# Swaps at the interface between a nanobody and a GntR family regulator

The target was a GntR family transcriptional regulator, or possibly one domain of it. The site combined a helical surface with neighbouring strands and loops, and was rich in lysine and arginine.

Target sequence: MSTQISVDLEAATAPYEQIRSQIASLINLGELVAGSKLPTVRALATDLGVAAGTVARAYKELEAEGLISSRRRAGTIVNELSEPVDAHEDLVAAVDHLWELAAAQHVDAATLKALVARRER

Starting nanobody: EVQLVESGGGVVQPGRSLRLSCAASGFTISDYEMSWVRQAPGKGLEWIGDIDADGDTYYNPSLKSLVTISRDDSTNTLYLQMNSLRAEDTAIYYCAKEEDLFSPEFDLWGKGTLVTVSS

Here is the predicted structure of the unmutated complex.
């Protein structure tokens, strides 16, 4: 868990939101599967070098989004996705196709990422 | 009537091992996340680790190789095994019960047991 996420204390995004969004992404992309157990609030806070309240807030927001649940005060469990992981298969396939086109046109990764960011809606 | 009582502290020589106990009354420890915390003289509180209801343990990385937390549900007792003790492990050791639902706070503390590591 702690090796899959990181906190940049100098970034504009608040530490709790950095934690929340990274865990949410791991869940929504299937890297943390349903039934997986997350560390305790204190364990993760210690690993990341942040206050326990920062992780607690991130976990509360993830629970409010339906991505995790508290189980009998002892464990934090990843929920079944309300939309199955394959509900994003079209999006993944489109991204894969985009990388294929970039390779065929000799567009490097940095340029492709910049193009994507520039067309953000 | 709800309380935690630590025991097993004392004076030990460096390099030795010590097991601390925490007897709980008024609640069932296997229903909660239970933690060990210590305070060295003149220092702040240092979280050692915790054990959740499933029996999974989590540790402060700086102490992970030196400590083991366990629980005996039949006696409602929490344990902290400490190995290869050093002078810097001299501290008052507390067990604590977490509040509910993603809480960063402890709502019940023991009175602590003093461990002195001295040659």
């Amino acid at each position: 868990m702690s090796t899959q996420i990181s906190v940049d204390l100098e970034a504009a995004t608040a530490p709790y939101e950095q934690i929340r969004s990274q865990i949410a992404s791991l869940i929504n992309l299937g890297e943390l599967v349903a039934g997986s157990k997350l560390p305790t609030v204190r364990a993760l806070a210690t690993d990341l070098g942040v206050a326990a309240g920062t992780v607690a807030r991130a976990y509360k927001e993830l629970e409010a989004e339906g991505l995790i649940s508290s189980r009998r005060r002892a464990g934090t469990i990843v929920n079944e996705l309300s939309e199955p992981v394959d509900a994003h298969e079209d999006l993944v396939a489109a991204v894969d196709h985009l990388w294929e086109l970039a390779a065929a046109q000799h567009v490097d990764a940095a340029t492709l990422k910049a193009l994507v960011a520039r067309r953000e809606r | 009537e709800v309380q935690l009582v630590e025991s097993g502290g004392g004076v030990v020589q460096p390099g030795r091992s010590l097991r601390l106990s925490c007897a709980a009354s008024g609640f069932t420890i296997s229903d909660y996340e239970m933690s060990w915390v210590r305070q060295a003289p003149g220092k702040g509180l240092e979280w050692i680790g915790d054990i959740d209801a499933d029996g999974d343990t989590y540790y402060n990385p700086s102490l992970k190789s030196l400590v083991t937390i366990s629980r005996d549900d039949s006696t409602n007792t929490l344990y902290l095994q400490m190995n290869s003790l050093r002078a810097e492990d001299t501290a008052i050791y507390y067990c604590a019960k977490e509040e509910d639902l993603f809480s960063p706070e402890f709502d019940l503390w023991g009175k602590g047991t003093l461990v002195t590591v001295s040659s």

Residues are numbered sequentially along each chain, not by an antibody scheme. All structures and effects on binding were computed rather than measured.

## The CDR3 contacts and their neighbours

The variant combining S35->W, Y58->L, F102->W and F106->Q was a predicted regression from the starting design. Originally, S35 grazed target R42, F106 packed against it, and Y58 covered target P39, T40 and A43. F102 lay among target Y59, K60, E63, I68, S70 and T76. The variant could not be placed reliably, leaving the cause unresolved.

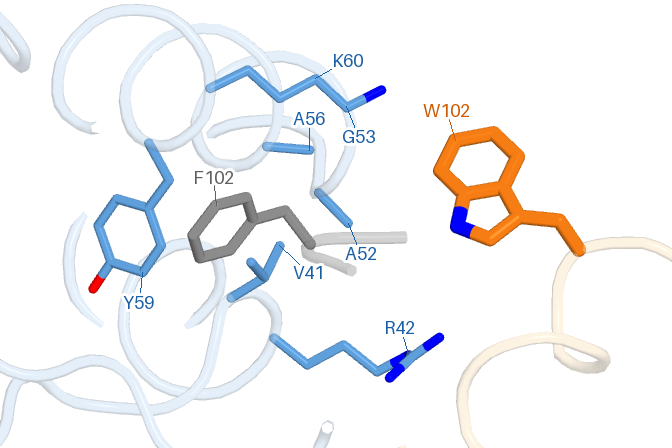
F102->W laid onto the earlier pose near target V41, A56, Y59 and K60, with the old side chain gray, the new one orange and target residues blue. In every panel, a dashed line is a polar contact in that particular model; the description keeps to bonds found in a majority of the models.

Swapping D56->P, F102->I, E105->Q and F106->L loosened the modelled hold. D56 had formed a salt bridge with target K37, and E105 had brushed target R42. No dependable pose emerged, but removing acids near basic residues and shrinking both aromatic contacts were plausible costs.

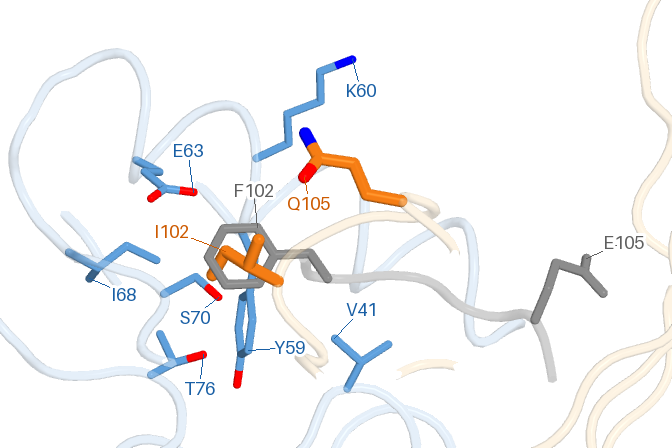
F102->I and E105->Q, with target Y59, K60, E63 and S70.

For D31->N, D52->S, Y58->W and P104->L, the computed verdict was detrimental. D52 had paired with target K37, while P104 had rested on target A52, G53 and A56 and made a backbone hydrogen bond to target R42. The lost charge or proline rigidity may have mattered, although the new contacts were uncertain.

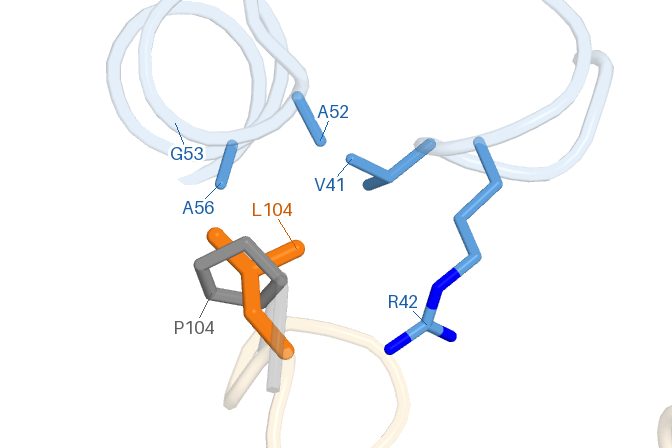
P104->L, with target R42, A52, G53 and A56.

## CDR1, CDR2 and the basic loops

With D31->L and E98->Y, predicted binding came out weaker than for the running best, still the starting design. D31 had only skimmed target R72 and R73, and E98 had no consistent partner. These sparse contacts and the variant's uncertain placement did not explain the loss.

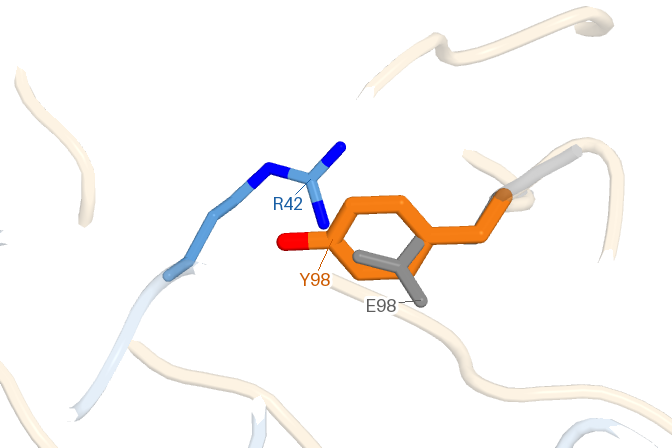
E98->Y laid onto the earlier pose, with target R42.

The predicted binding outlook for D31->W alone was negative. Again there was no trustworthy pose. An acid may suit the neighbourhood of target R72 and R73 better than a bulky ring, since opposite charges attract even without close contact.

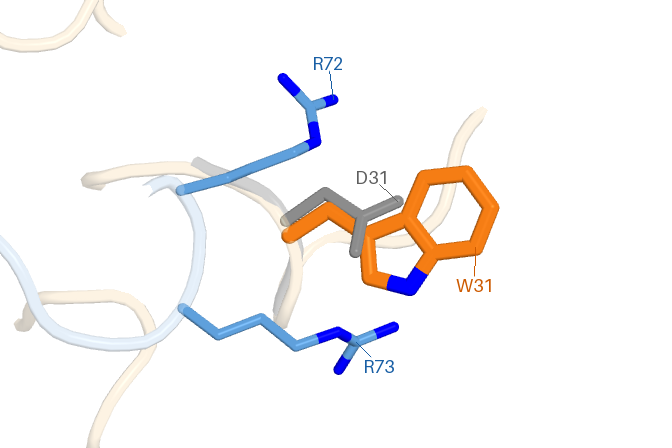
D31->W, with target R72 and R73.

The computed outcome of D50->T and D54->E for target engagement was a loss. D50 had hydrogen-bonded to target T40, and D54 had paired with target K37. Threonine reaches less far than aspartate and glutamate farther, so either could have disturbed the spacing, but the variant's geometry remained unsettled.

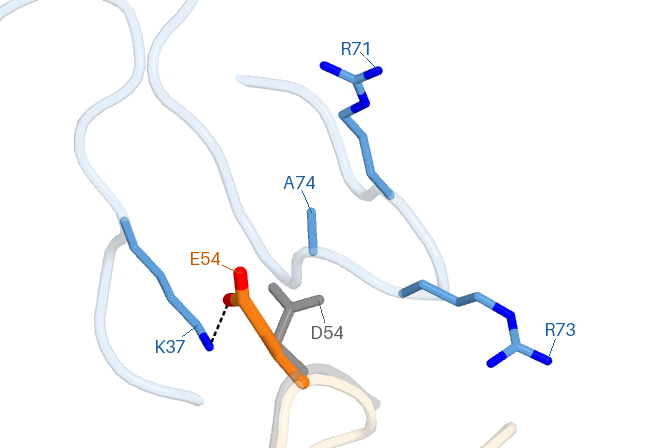
D54->E, with target K37, R71, R73 and A74.

The variant with A53->G, D54->T, L101->E and F106->W was a predicted improvement and became the running best. T54 replaced the salt bridge to target K37 with a hydrogen bond, packed against target A74 and formed a backbone-to-backbone hydrogen bond with target R73. Binder G53 made little contact, but its flexibility may have allowed this approach. W106 still lay against target R42, and E101 against target S70, though close to the like-charged target E63. No single swap could be credited.

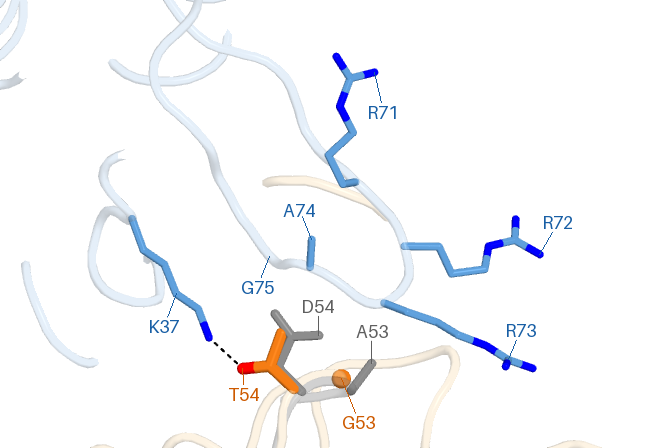
D54->T and A53->G, with target K37, R72, R73 and A74.

## The Y59 patch and R42 on the target

Swapping E33->L and F102->L tightened the modelled hold, and both were carried forward. L33 kept the contact with target T40, perhaps at a lower cost of shedding water than glutamate. L102 covered less than phenylalanine but retained target Y59, K60 and S70. Elsewhere, E98 gained a salt bridge to target R42, and E101 met target G75 and was no longer close to target E63, which may have eased repulsion. Packing of D31 on target R72 and of P104 on target G53 was lost.

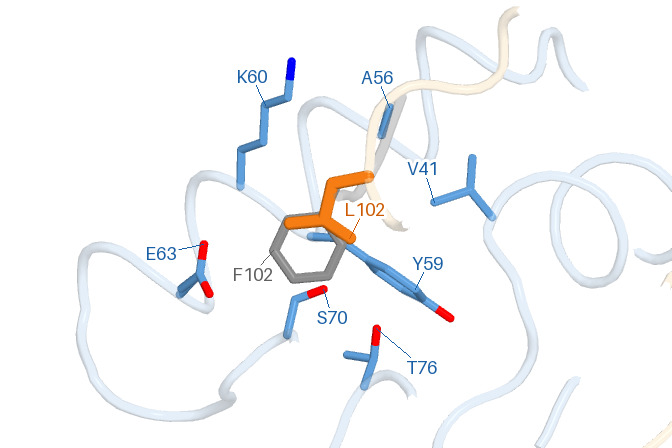
F102->L, with target Y59, K60, E63 and S70.

The D31->N and L102->V variant was judged detrimental to predicted binding. D31 by then formed a salt bridge with target R73, which asparagine reduced to a hydrogen bond. The shorter V102 reached only target K60, and E101 lost target G75. Both weaker charge pairing and poorer filling could have contributed.

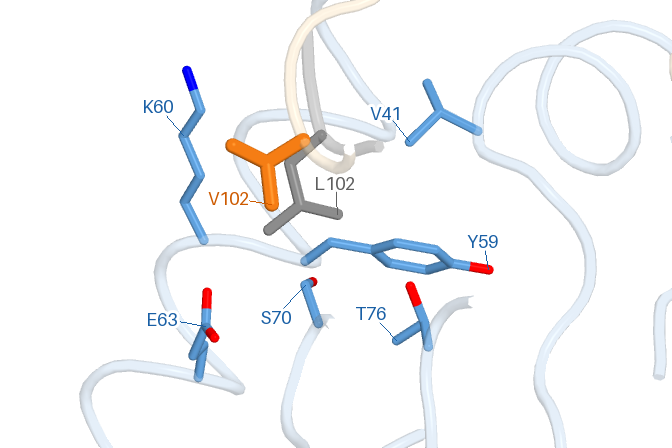
L102->V, with target Y59, K60 and S70.

With S30->E, Y58->Q, L102->H and W106->Y, predicted binding came out far weaker than for the running best. Yet E30 gained a salt bridge to target R73, H102 hydrogen-bonded to target E63 and T76, Y106 hydrogen-bonded to target R42, and Q58 kept tyrosine's partners. The contacts did not account for so large a drop. Possibly the new polar bonds failed to repay the cost of burying polar groups.

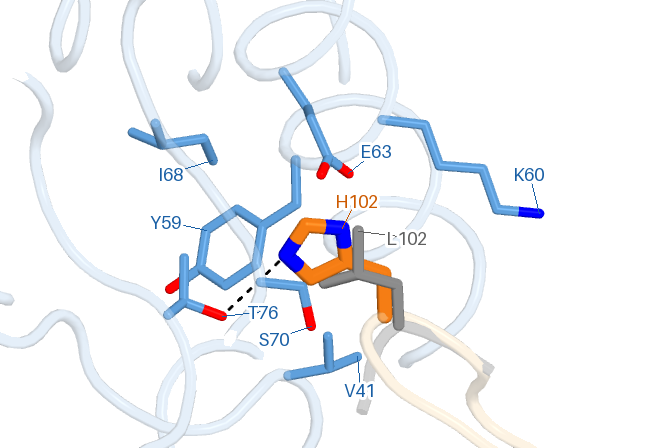
L102->H, with target Y59, E63, S70 and T76.

The predicted binding outlook for E98->L was positive, making this the running best. The swap removed the salt bridge to target R42, and leucine found no lasting target contact, while D50 gained packing against target T40. The benefit was probably indirect, perhaps through CDR3 shape or removal of a partly buried charge.

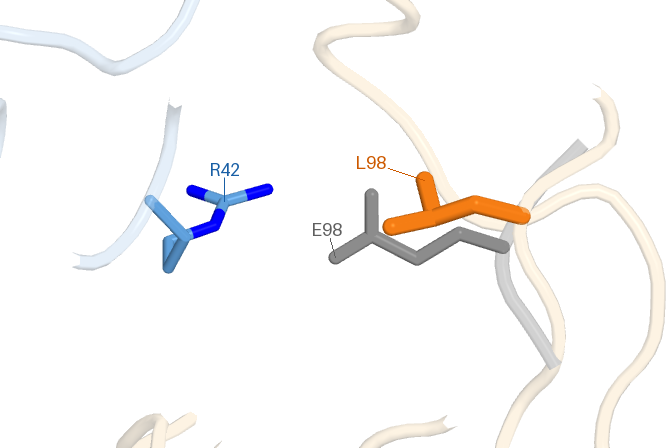
E98->L, with target R42.

## The CDR2 face

The computed outcome of L33->Q and G53->L was a loss of engagement. Q33 still touched target T40, L53 now pressed against target R73, and E101 gained hydrogen bonds to target T76. However, T54 lost its backbone bond to target R73, suggesting that bulk at binder position 53 held the loops apart.

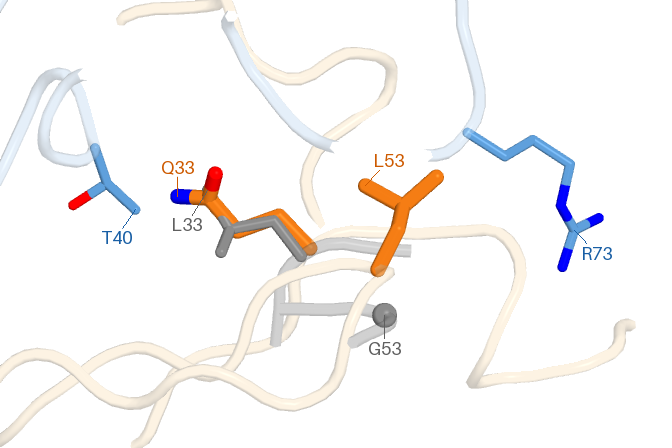
G53->L and L33->Q, with target T40 and R73.

Y58->M alone was a predicted regression from the running best. Methionine touched the same target residues, P39, T40 and A43, so the partners did not explain the difference. A flat, rigid ring may cover this surface better than a flexible chain.

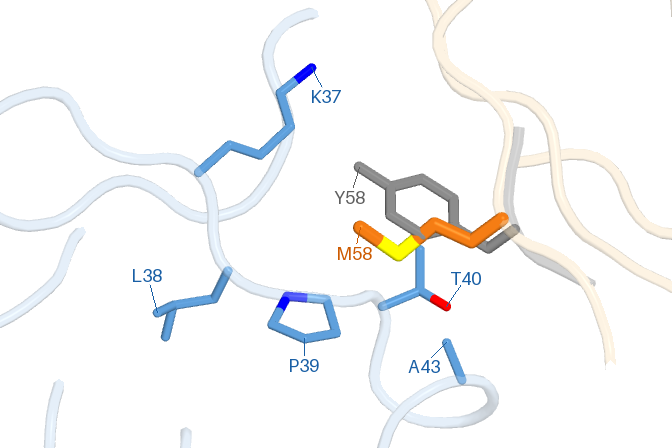
Y58->M, with target P39, T40 and A43.

Swapping G53->A, T54->D, Y58->N and E101->P loosened the modelled hold. A53 leaned on target R73, and D54 recovered the salt bridge to target K37 but gave up threonine's contacts with target R73 and A74. N58 retained only target A43, while P101 met target R71 and R72 instead of G75. The reduced CDR2 contact was a plausible cause, inseparable here from the proline's effect.

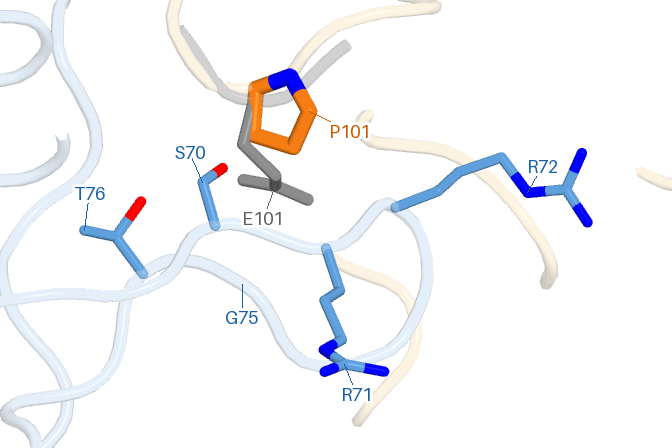
E101->P, with target R71, R72 and G75.

For D56->I, the computed verdict was detrimental. Isoleucine still lay against target K37 but could not form aspartate's salt bridge. This isolated swap suggested that the position was valuable for its charge, which nonpolar contact did not replace.

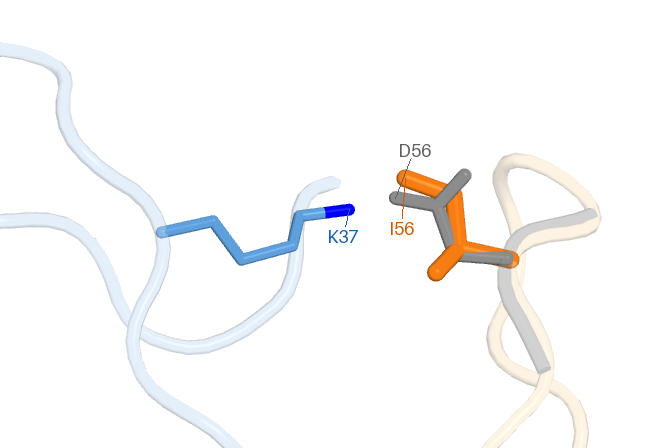
D56->I, with target K37.

## CDR3 and the CDR1 edge

With W106->D, predicted binding came out weaker than for the running best. Tryptophan had packed against target R42, whereas aspartate made no stable contact despite its complementary charge. The backbone bond to target R73 moved from binder T54 to G53, L102 lost target S70, E101 exchanged target G75 for T40, and P61 met target T46. A broad ring against the arginine may have steadied the whole arrangement.

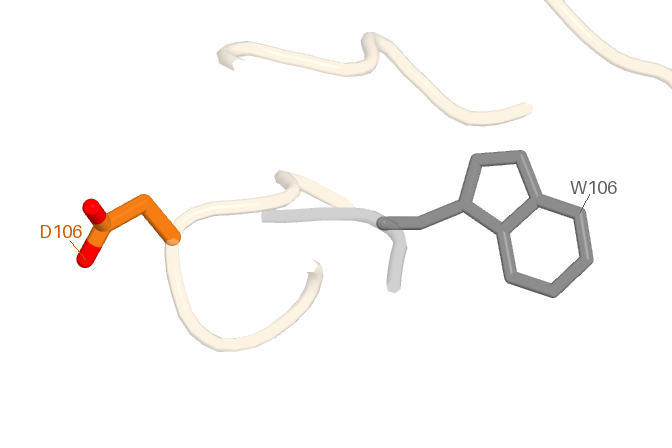
W106->D, with the old binder laid onto the new pose and no target residue near enough to be drawn.

The predicted binding outlook for D31->T with L102->H was negative. T31 lost the salt bridge to target R73 and only grazed that loop. H102 kept leucine's partners and added hydrogen bonds to target E63 and T76. Histidine had again accompanied a loss, but it was never tested alone, and the missing acid could have been responsible.

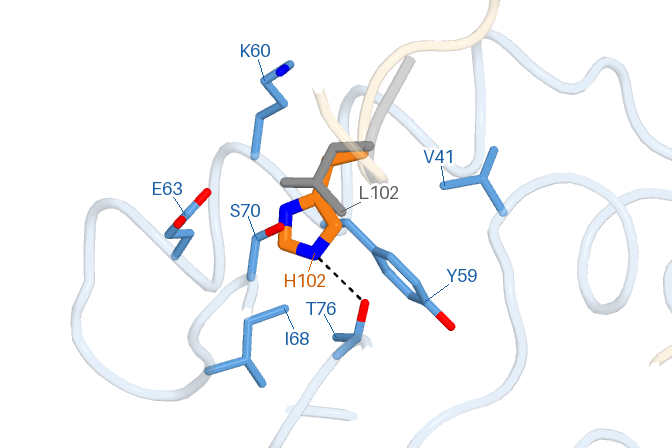
L102->H, with target Y59, K60, E63 and T76.

## The whole interface

The best design was the E98->L variant, which also carried E33->L, A53->G, D54->T, L101->E, F102->L and F106->W. Its predicted binding was far better than that of the start, and its interface was modelled with moderate confidence.

Final nanobody: EVQLVESGGGVVQPGRSLRLSCAASGFTISDYLMSWVRQAPGKGLEWIGDIDGTGDTYYNPSLKSLVTISRDDSTNTLYLQMNSLRAEDTAIYYCAKLEDELSPEWDLWGKGTLVTVSS

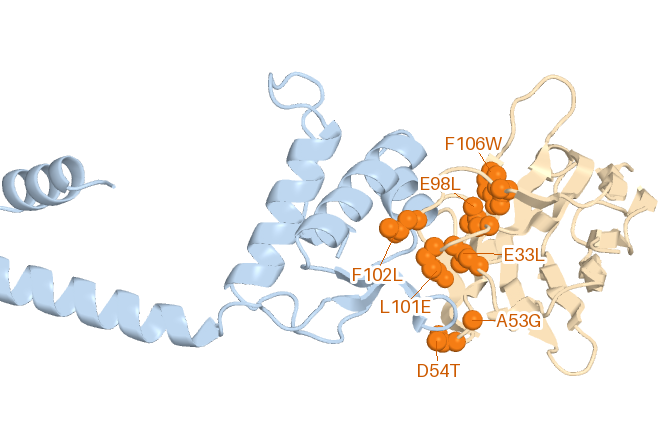
The final complex, with the target pale blue, the binder pale orange and side chains that differ from the start as orange spheres.

The predictions favored binder acids facing the target's basic loops: D52 and D56 at target K37, and D31 at target R73. They favored aromatic rings at binder position 58, over target P39, T40 and A43, and at 106, against target R42. Single swaps supported D31, D56, Y58 and W106, as well as leucine over glutamate at 98. Evidence from combined swaps pointed to binder G53 and T54 for a close backbone approach to target R73, L33 against target T40, and L102 on the patch around target Y59. Binder W47, D50 and P104 remained as supporting contacts on the helical surface.

The predictions disfavored removing the acids at binder positions 31 and 56, replacing the rings at 58 and 106 with nonaromatic side chains and, less certainly, bulk at 53 or valine or histidine at 102. An added salt bridge or hydrogen bond was not by itself a sign of better predicted binding.